# Fitting a helical minibinder to the UPF0235 protein DFE_0747

An exposed patch of β-sheet poses a mixed chemical problem for a binder. Its hydrophobic side chains offer a surface to cover, but the backbone groups and charges beside them are costly to take out of water unless they find new partners. This site on the UPF0235 protein DFE_0747, from Desulfovibrionaceae, is such a patch, with aliphatic and aromatic strand residues bordered by acidic and basic ones.

Target sequence: MAAVPEYAEQIDGAWWLKVWVQPGAKKSLLDGIHDGRLKIRLQAPAVENKANKALVAFVAKTFGIKRNRVALVRGEKSRAKTLVIDSETSPEWP

The starting design was an 89-residue helical minibinder: SMETWLKIADRYSKVLAREFEKVLEKDGAEAGEKFTEEVRQDLEDLRNNAEQYADEDDIEIYKLFLKVLLAAFLQQVRKVRRSARRRRQ

Co-folded model of the target and the binder:
């Protein structure tokens, strides 16, 4: 039995995921919680546009969700980002 | 499909509107305006750079999704602001 983590919330059959992104890593990985957000060390150049593409792909892969069901909706130029996941079933939380 | 993206946009505009309402109630009208402008700028930036985020087959669908999401969010913001003014009167 897995509790819903503090960085996630289910609203109206979709999931709202708050993350803290640290680009420039050698390998993408989940790195605990930062200020209530899922911390993600991301293998991507520090260029914001490339980091955002890598983020969406990593989240989709990590949680087993089709990429076209994941959308970045806040934080284009910020480490603090919000994604929405169109899935009625709970993702597998780490 | 486009219908799925439109449903997602509608659904998530309401999520954003609830966040706006919390900001407005907790931090006042100026903070609410700032939140609205930040969301608008974020969604416009994402749309303008969509070809760098989305697969080539999905770019136009993602652009439309962001446009619809922004429009729906702004509509919700106007509704929340009208309700807040009436509570003060």
């Amino acid at each position: 039995m897995a509790a819903v983590p503090e960085y996630a919330e289910q609203i109206d059959g979709a999931w709202w995921l708050k993350v803290w992104v640290q680009p420039g890593a050698k390998k993408s990985l989940l790195d605990g919680i930062h200020d209530g957000r899922l911390k993600i060390r991301l293998q991507a150049p520090a260029v914001e546009n490339k980091a955002n593409k890598a983020l969406v792909a990593f989240v989709a892969k990590t949680f087993g969700i089709k990429r076209n069901r994941v959308a970045l909706v806040r934080g284009e130029k910020s480490r603090a980002k919000t994604l929405v996941i169109d899935s009625e079933t709970s993702p597998e939380w780490p | 499909s486009m219908e799925t993206w439109l449903k997602i946009a509608d659904r998530y505009s309401k999520v954003l509107a609830r966040e706006f309402e919390k900001v407005l109630e907790k931090d006042g009208a100026e903070a609410g305006e700032k939140f609205t402008e930040e969301v608008r700028q974020d969604l416009e930036d994402l749309r303008n750079n969509a070809e760098q985020y989305a697969d080539e087959d999905d770019i136009e669908i993602y652009k439309l999704f962001l446009k619809v999401l922004l429009a729906a969010f702004l509509q919700q913001v106007r509704k929340v602001r009208r309700s807040a003014r009436r509570r003060r009167q």

Each step made one or more substitutions in the running best. Every structure and every effect on binding described here came from computation, not from an experiment.

Step 1. W5S, in helix 1, was predicted to be neutral. The tryptophan only grazed target N68 and the serine made no lasting contact, so there seemed little to lose in this pose. The starting design remained the running best.

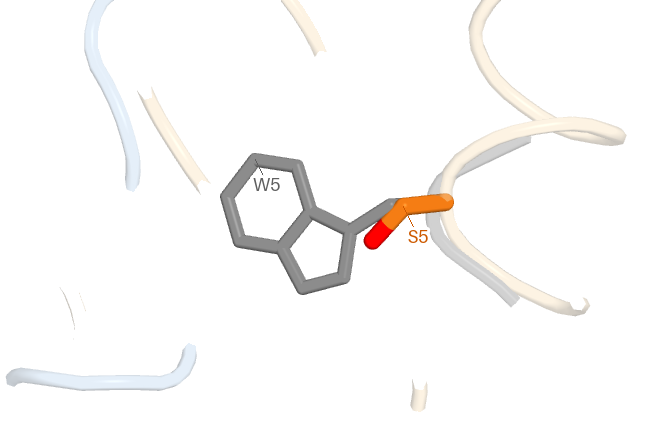
W5S, with the old binder laid onto the new pose and the old side chain gray and the new one orange; target residues are blue in close-ups, but none is near enough to draw here. Throughout, dashed lines are the polar contacts of just the one model drawn; the text goes by what most predictions agree on, which may be fewer bonds.

Step 2. D42R ranked far worse. On helix 2, the aspartate had formed a salt bridge with target R74 and a hydrogen bond to the backbone of target G75. The variant could not be placed reliably on the target, plausibly because a positive charge now faced another arginine.

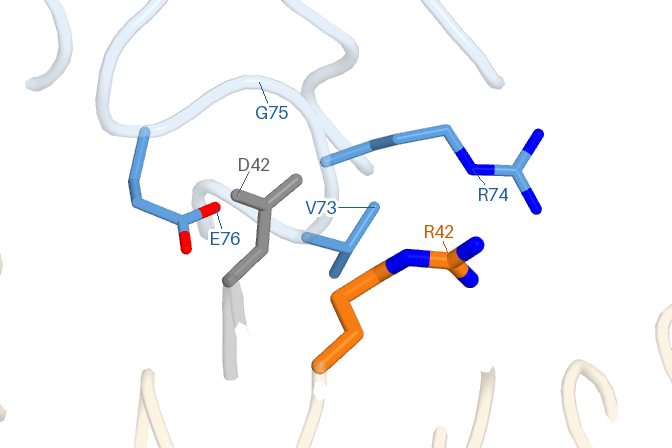
D42R with target V73, R74, G75 and E76.

Step 3. L46Y + Y62F was predicted to bind far worse. L46 on helix 2 had rested against target L72, V73 and E76, while Y62 on helix 3 hydrogen-bonded to the backbone of target L72. No trustworthy pose emerged. Crowding by the larger ring at 46, loss of the hydroxyl at 62, or both could have been responsible.

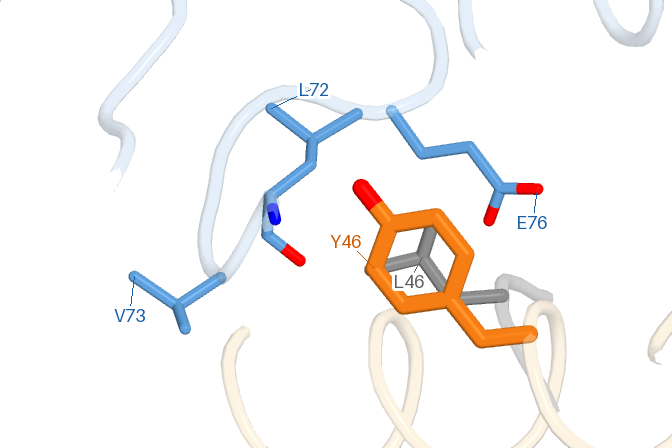
L46Y with target L72, V73 and E76.

Step 4. L46K brought a large predicted loss, again without a dependable pose. The leucine had covered target L72 and V73. Although lysine might seem a good partner for nearby target E76, burying its charge against those hydrophobic residues probably cost too much.

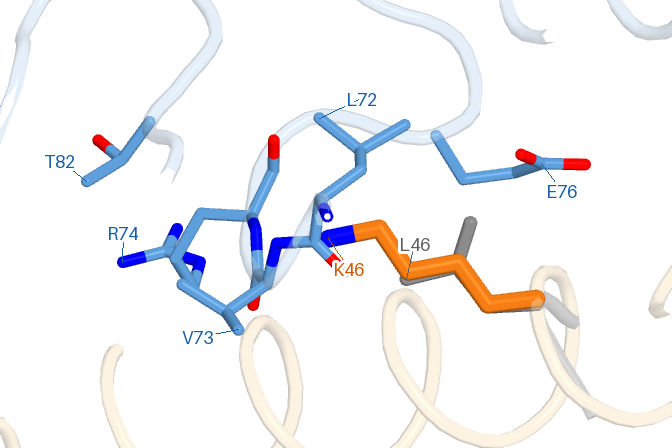
L46K laid onto the earlier design's pose, with target L72, V73, R74, E76 and T82.

Step 5. T4R was predicted to be beneficial and became the running best. The threonine, early in helix 1, had hardly reached target R69 and D86. The longer arginine formed salt bridges with target D86 and E88 and a hydrogen bond to the backbone of target G13. These apparently outweighed the like charges that came together, R4 near target R69 and binder D45 near target E76.

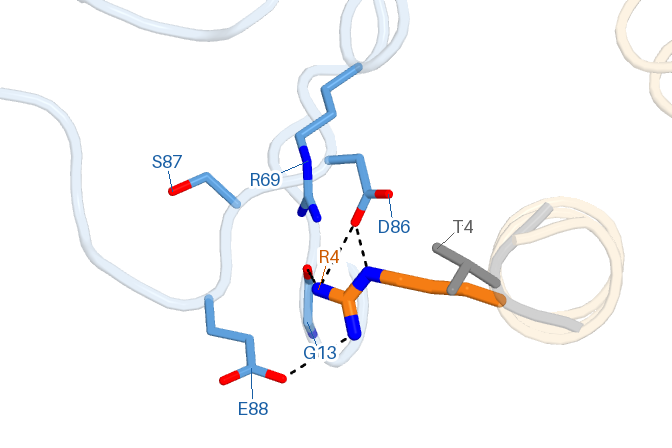
T4R, with the old binder laid onto the new pose, beside target G13, R69, D86, S87 and E88.

Step 6. R11Y ranked about the same and was not kept. Both side chains lay against target I11 and D12 from helix 1. The tyrosine added a hydrogen bond to target D12, but such a bond may gain little over those the same groups make with water.

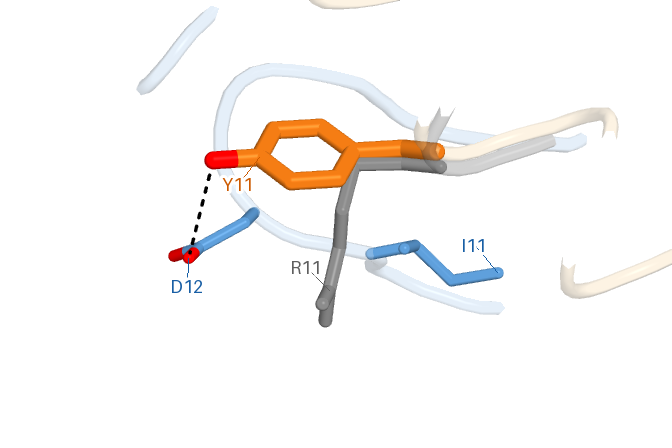
R11Y with target I11 and D12.

Step 7. V15T was expected to make no real difference, and the running best stood. The helix 1 valine had packed against target I11 and W16, whereas the similarly shaped but more polar threonine only brushed I11. Binder L16 also lost contact with target R74. This packing appeared to be dispensable.

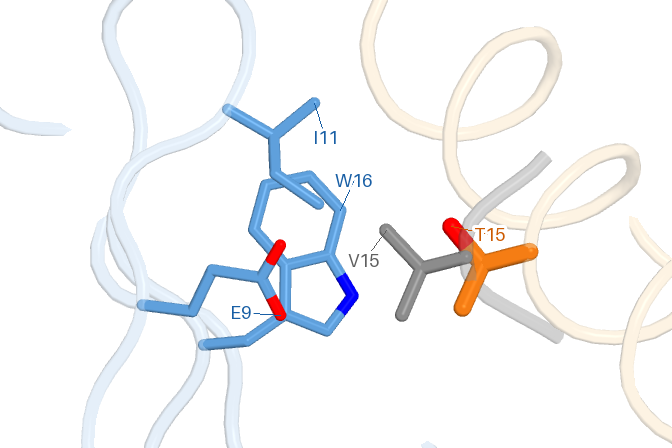
V15T with target E9, I11 and W16.

Step 8. Y62L + L66V was predicted to be strongly deleterious. Y62 had covered target A71 and hydrogen-bonded to the backbone of target L72, which binder L66 touched lightly. Neither of the shorter replacements on helix 3 stayed in contact with the target. The tyrosine had more to lose and was the likelier cause, though the substitutions were not tested separately.

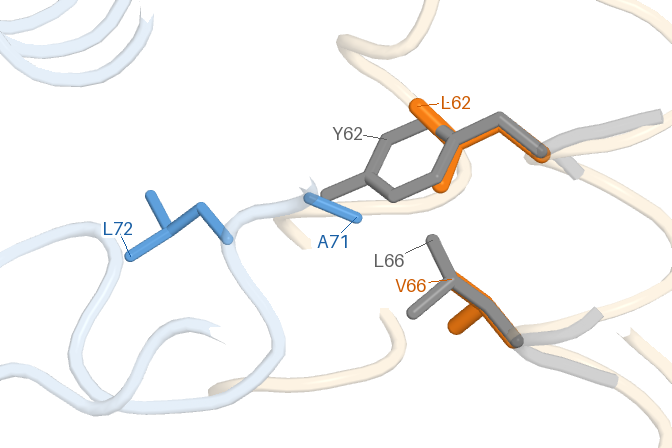
Y62L + L66V with target A71 and L72.

Step 9. L43Y left the ranking essentially unchanged and was set aside. Where the helix 2 leucine had skimmed target V73, the tyrosine packed against target V73 and R74 and hydrogen-bonded to the V73 backbone. Binder L16 lost its own contact with target R74, so the ring may have traded one interaction for another.

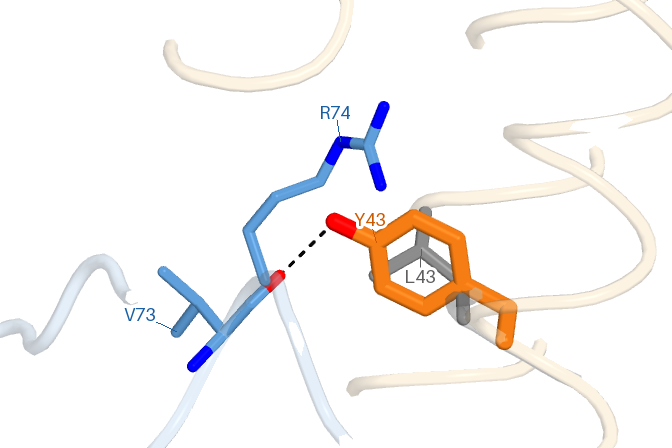
L43Y with target V73 and R74.

Step 10. D42R + D55N ranked far worse, and the variant had no reliable pose. D42 had paired with target R74 and hydrogen-bonded to the backbone of target G75 and E76, while D55, in a binder loop, scarcely met target R67. D42R alone had produced a large predicted loss in step 2, so this result said little about D55N.

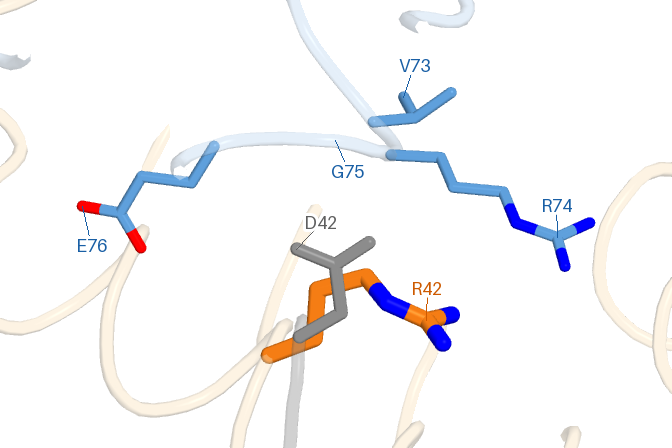
D42R beside target V73, R74, G75 and E76.

Step 11. Y12F + V15T was predicted to bind better, and both substitutions joined T4R in the running best. Y12 had contacted target W16 and V73, whereas F12 settled among target I11, A14, W15, W16 and V84. T15 kept the valine's contact with target W16 but not with I11. Because V15T alone had been neutral in the same background, the gain probably came from Y12F, by itself or in concert with T15. Without a hydroxyl to satisfy, the ring could presumably sit more comfortably in this hydrophobic patch.

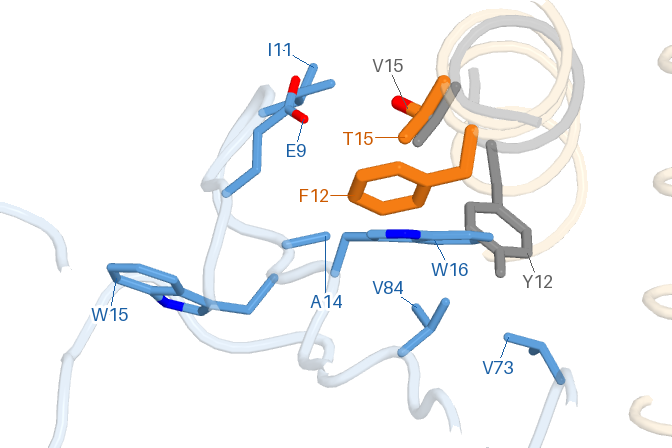
Y12F + V15T with target E9, I11, A14, W15, W16, V73 and V84.

Step 12. R4E + L46A was expected to hurt badly. R4 had held target D86 in a salt bridge and hydrogen-bonded to the backbone of target D12 and G13. The glutamate paired with target R69 instead, but put a negative charge beside D86. Meanwhile the small alanine gave up most of the leucine's packing against target L72, V73 and E76. Either change could have driven the loss.

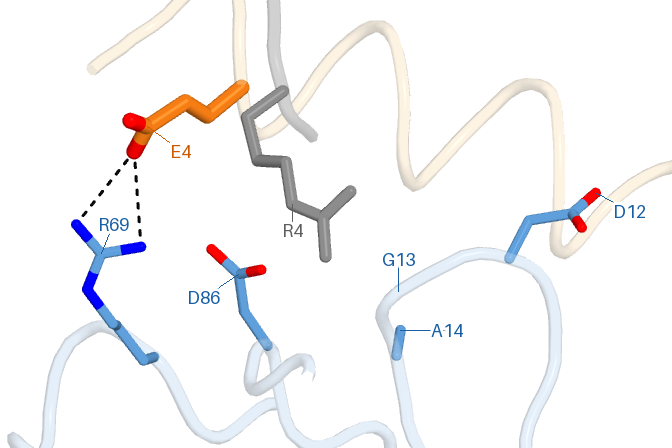
R4E with target D12, G13, A14, R69 and D86.

Step 13. R4P ranked worse. Proline made only glancing contact with target D86 and could supply neither the salt bridge nor the hydrogen bonds to the target's backbone. Binder F12 also slipped away from target A14 and W15. Together with step 5, this suggested that the arginine's reach and charge helped anchor helix 1.

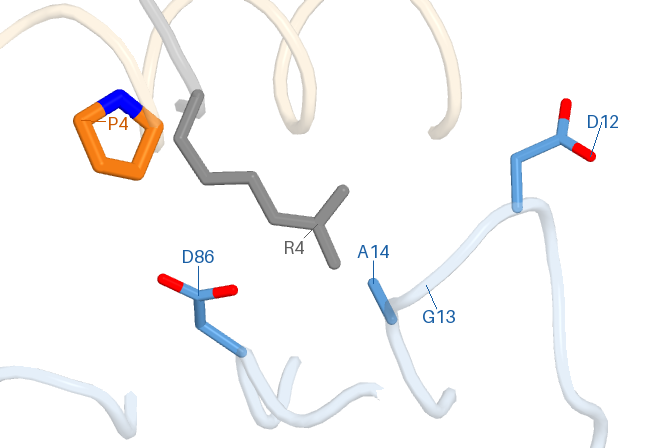
R4P with target D12, G13, A14 and D86.

Step 14. D58T + F65Y, both in helix 3, gave a large predicted loss. Position 58 loosened its contact with target N68, while the ring at 65 still lay on target V73. Elsewhere, binder W5 lost target R69 and D86, and binder F12 lost target I11. A hydroxyl pushed into hydrophobic surroundings may have disturbed the fit, but the effect of D58T could not be separated out.

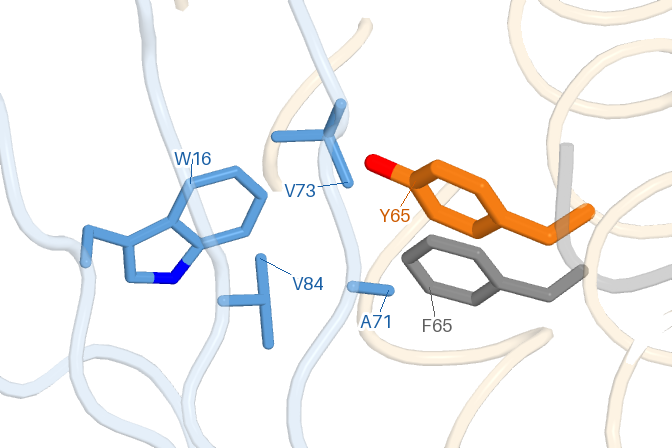
F65Y with target W16, A71, V73 and V84.

Step 15. R11A was expected to help and was carried into the running best. The arginine had packed against target I11 and formed a salt bridge with target D12, whereas the alanine only just reached I11. Those local losses did not explain the gain. On helix 3, however, F65 picked up target A71 and V84 and L66 picked up target V73. The smaller residue may have let the binder settle onto the hydrophobic strands, at the price of some polar contacts from helix 2.

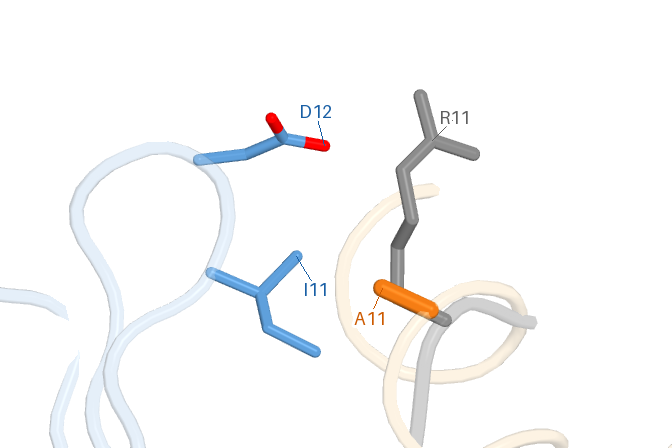
R11A with target I11 and D12.

Step 16. L16F was predicted to bind far worse. The helix 1 leucine had touched target W16, and the phenylalanine extended to target V73 and R74 as well. Yet the helix 3 contacts gained in step 15 disappeared. The bulkier ring probably improved its own packing at the expense of its neighbours'.

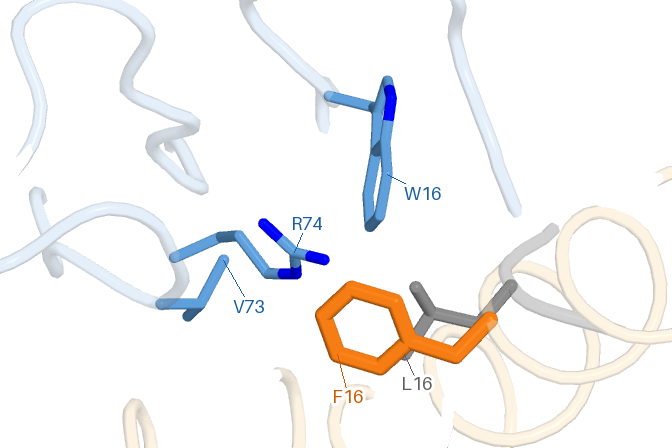
L16F with target W16, V73 and R74.

Step 17. Q52D was predicted to be neutral and was not retained. On helix 2, the glutamine had made faint contact with target N49 and K53, and the aspartate rested against N49. This edge of the interface seemed to tolerate either side chain.

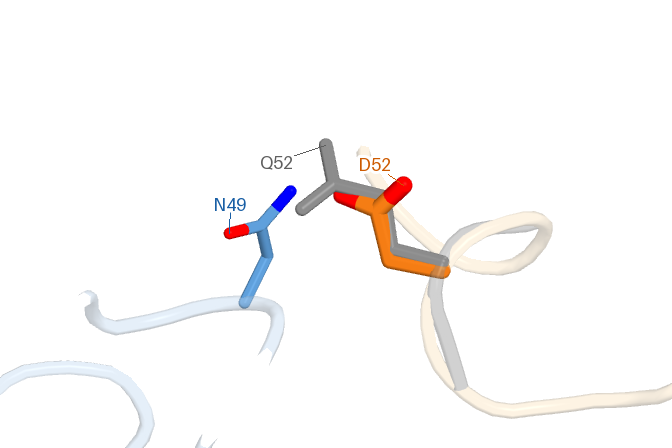
Q52D with target N49.

Step 18. T36I ranked level with the running best, which stayed as it was. Neither side chain at this helix 2 position made a persistent contact with the target. A salt bridge appeared between binder D55 and target R67 without any evident benefit.

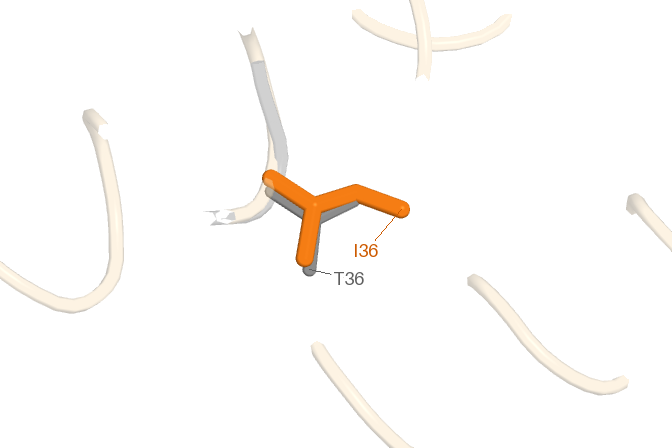
T36I, with no target residue near enough to draw.

Step 19. R18A was predicted to be strongly deleterious. The helix 1 arginine had formed a salt bridge with target E9, and the alanine had no stable contact at all. Packing also thinned elsewhere, as binder F12, L43 and F65 lost target W15, V73 and A71, respectively. Unlike the salt bridge removed in step 15, this one appeared to help hold the wider interface in place.

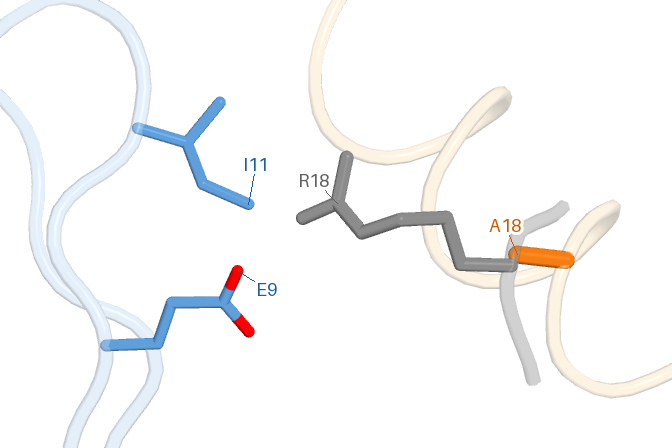
R18A with target E9 and I11.

The best design overall came from step 15, carried T4R + R11A + Y12F + V15T, and ranked far better than the start, with a confidently predicted interface.

Its sequence: SMERWLKIADAFSKTLAREFEKVLEKDGAEAGEKFTEEVRQDLEDLRNNAEQYADEDDIEIYKLFLKVLLAAFLQQVRKVRRSARRRRQ

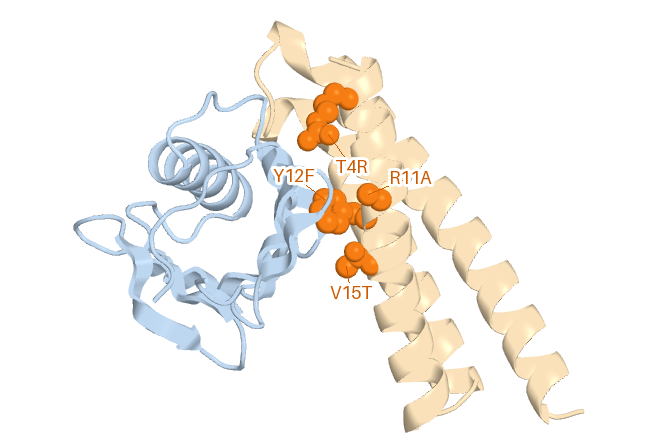
The whole final complex, with the target pale blue, the binder pale orange and the side chains that differ from the start as orange spheres.

Against this target, the predictions favored a closely fitted hydrophobic centre. Phenylalanine at binder position 12 suited the patch around target W16 and V84. Leucine at 16 lay against target W16, leucine at 46 covered target L72 and V73, and phenylalanine at 65 spanned target A71, V73 and V84.

Around that centre, they favored specific polar anchors: arginine at 4 for target D86 and the backbone of D12 and G13, arginine at 18 for target E9, and aspartate at 42 for target R74. Tyrosine at 62, bonded to the backbone of target L72, also looked worth keeping, although positions 58, 62, 65 and 66 were only changed in pairs. Position 11 ranked best as a small alanine, and the substitutions tried singly at 5, 15, 36, 43 and 52 made little predicted difference.

The predictions argued against reversing the charge at 42, putting a lysine at 46, removing the arginines at 4 or 18, and enlarging 16 to phenylalanine. Extra contacts at one residue were a poor guide by themselves, so a substitution is best judged by how the whole modelled interface responds.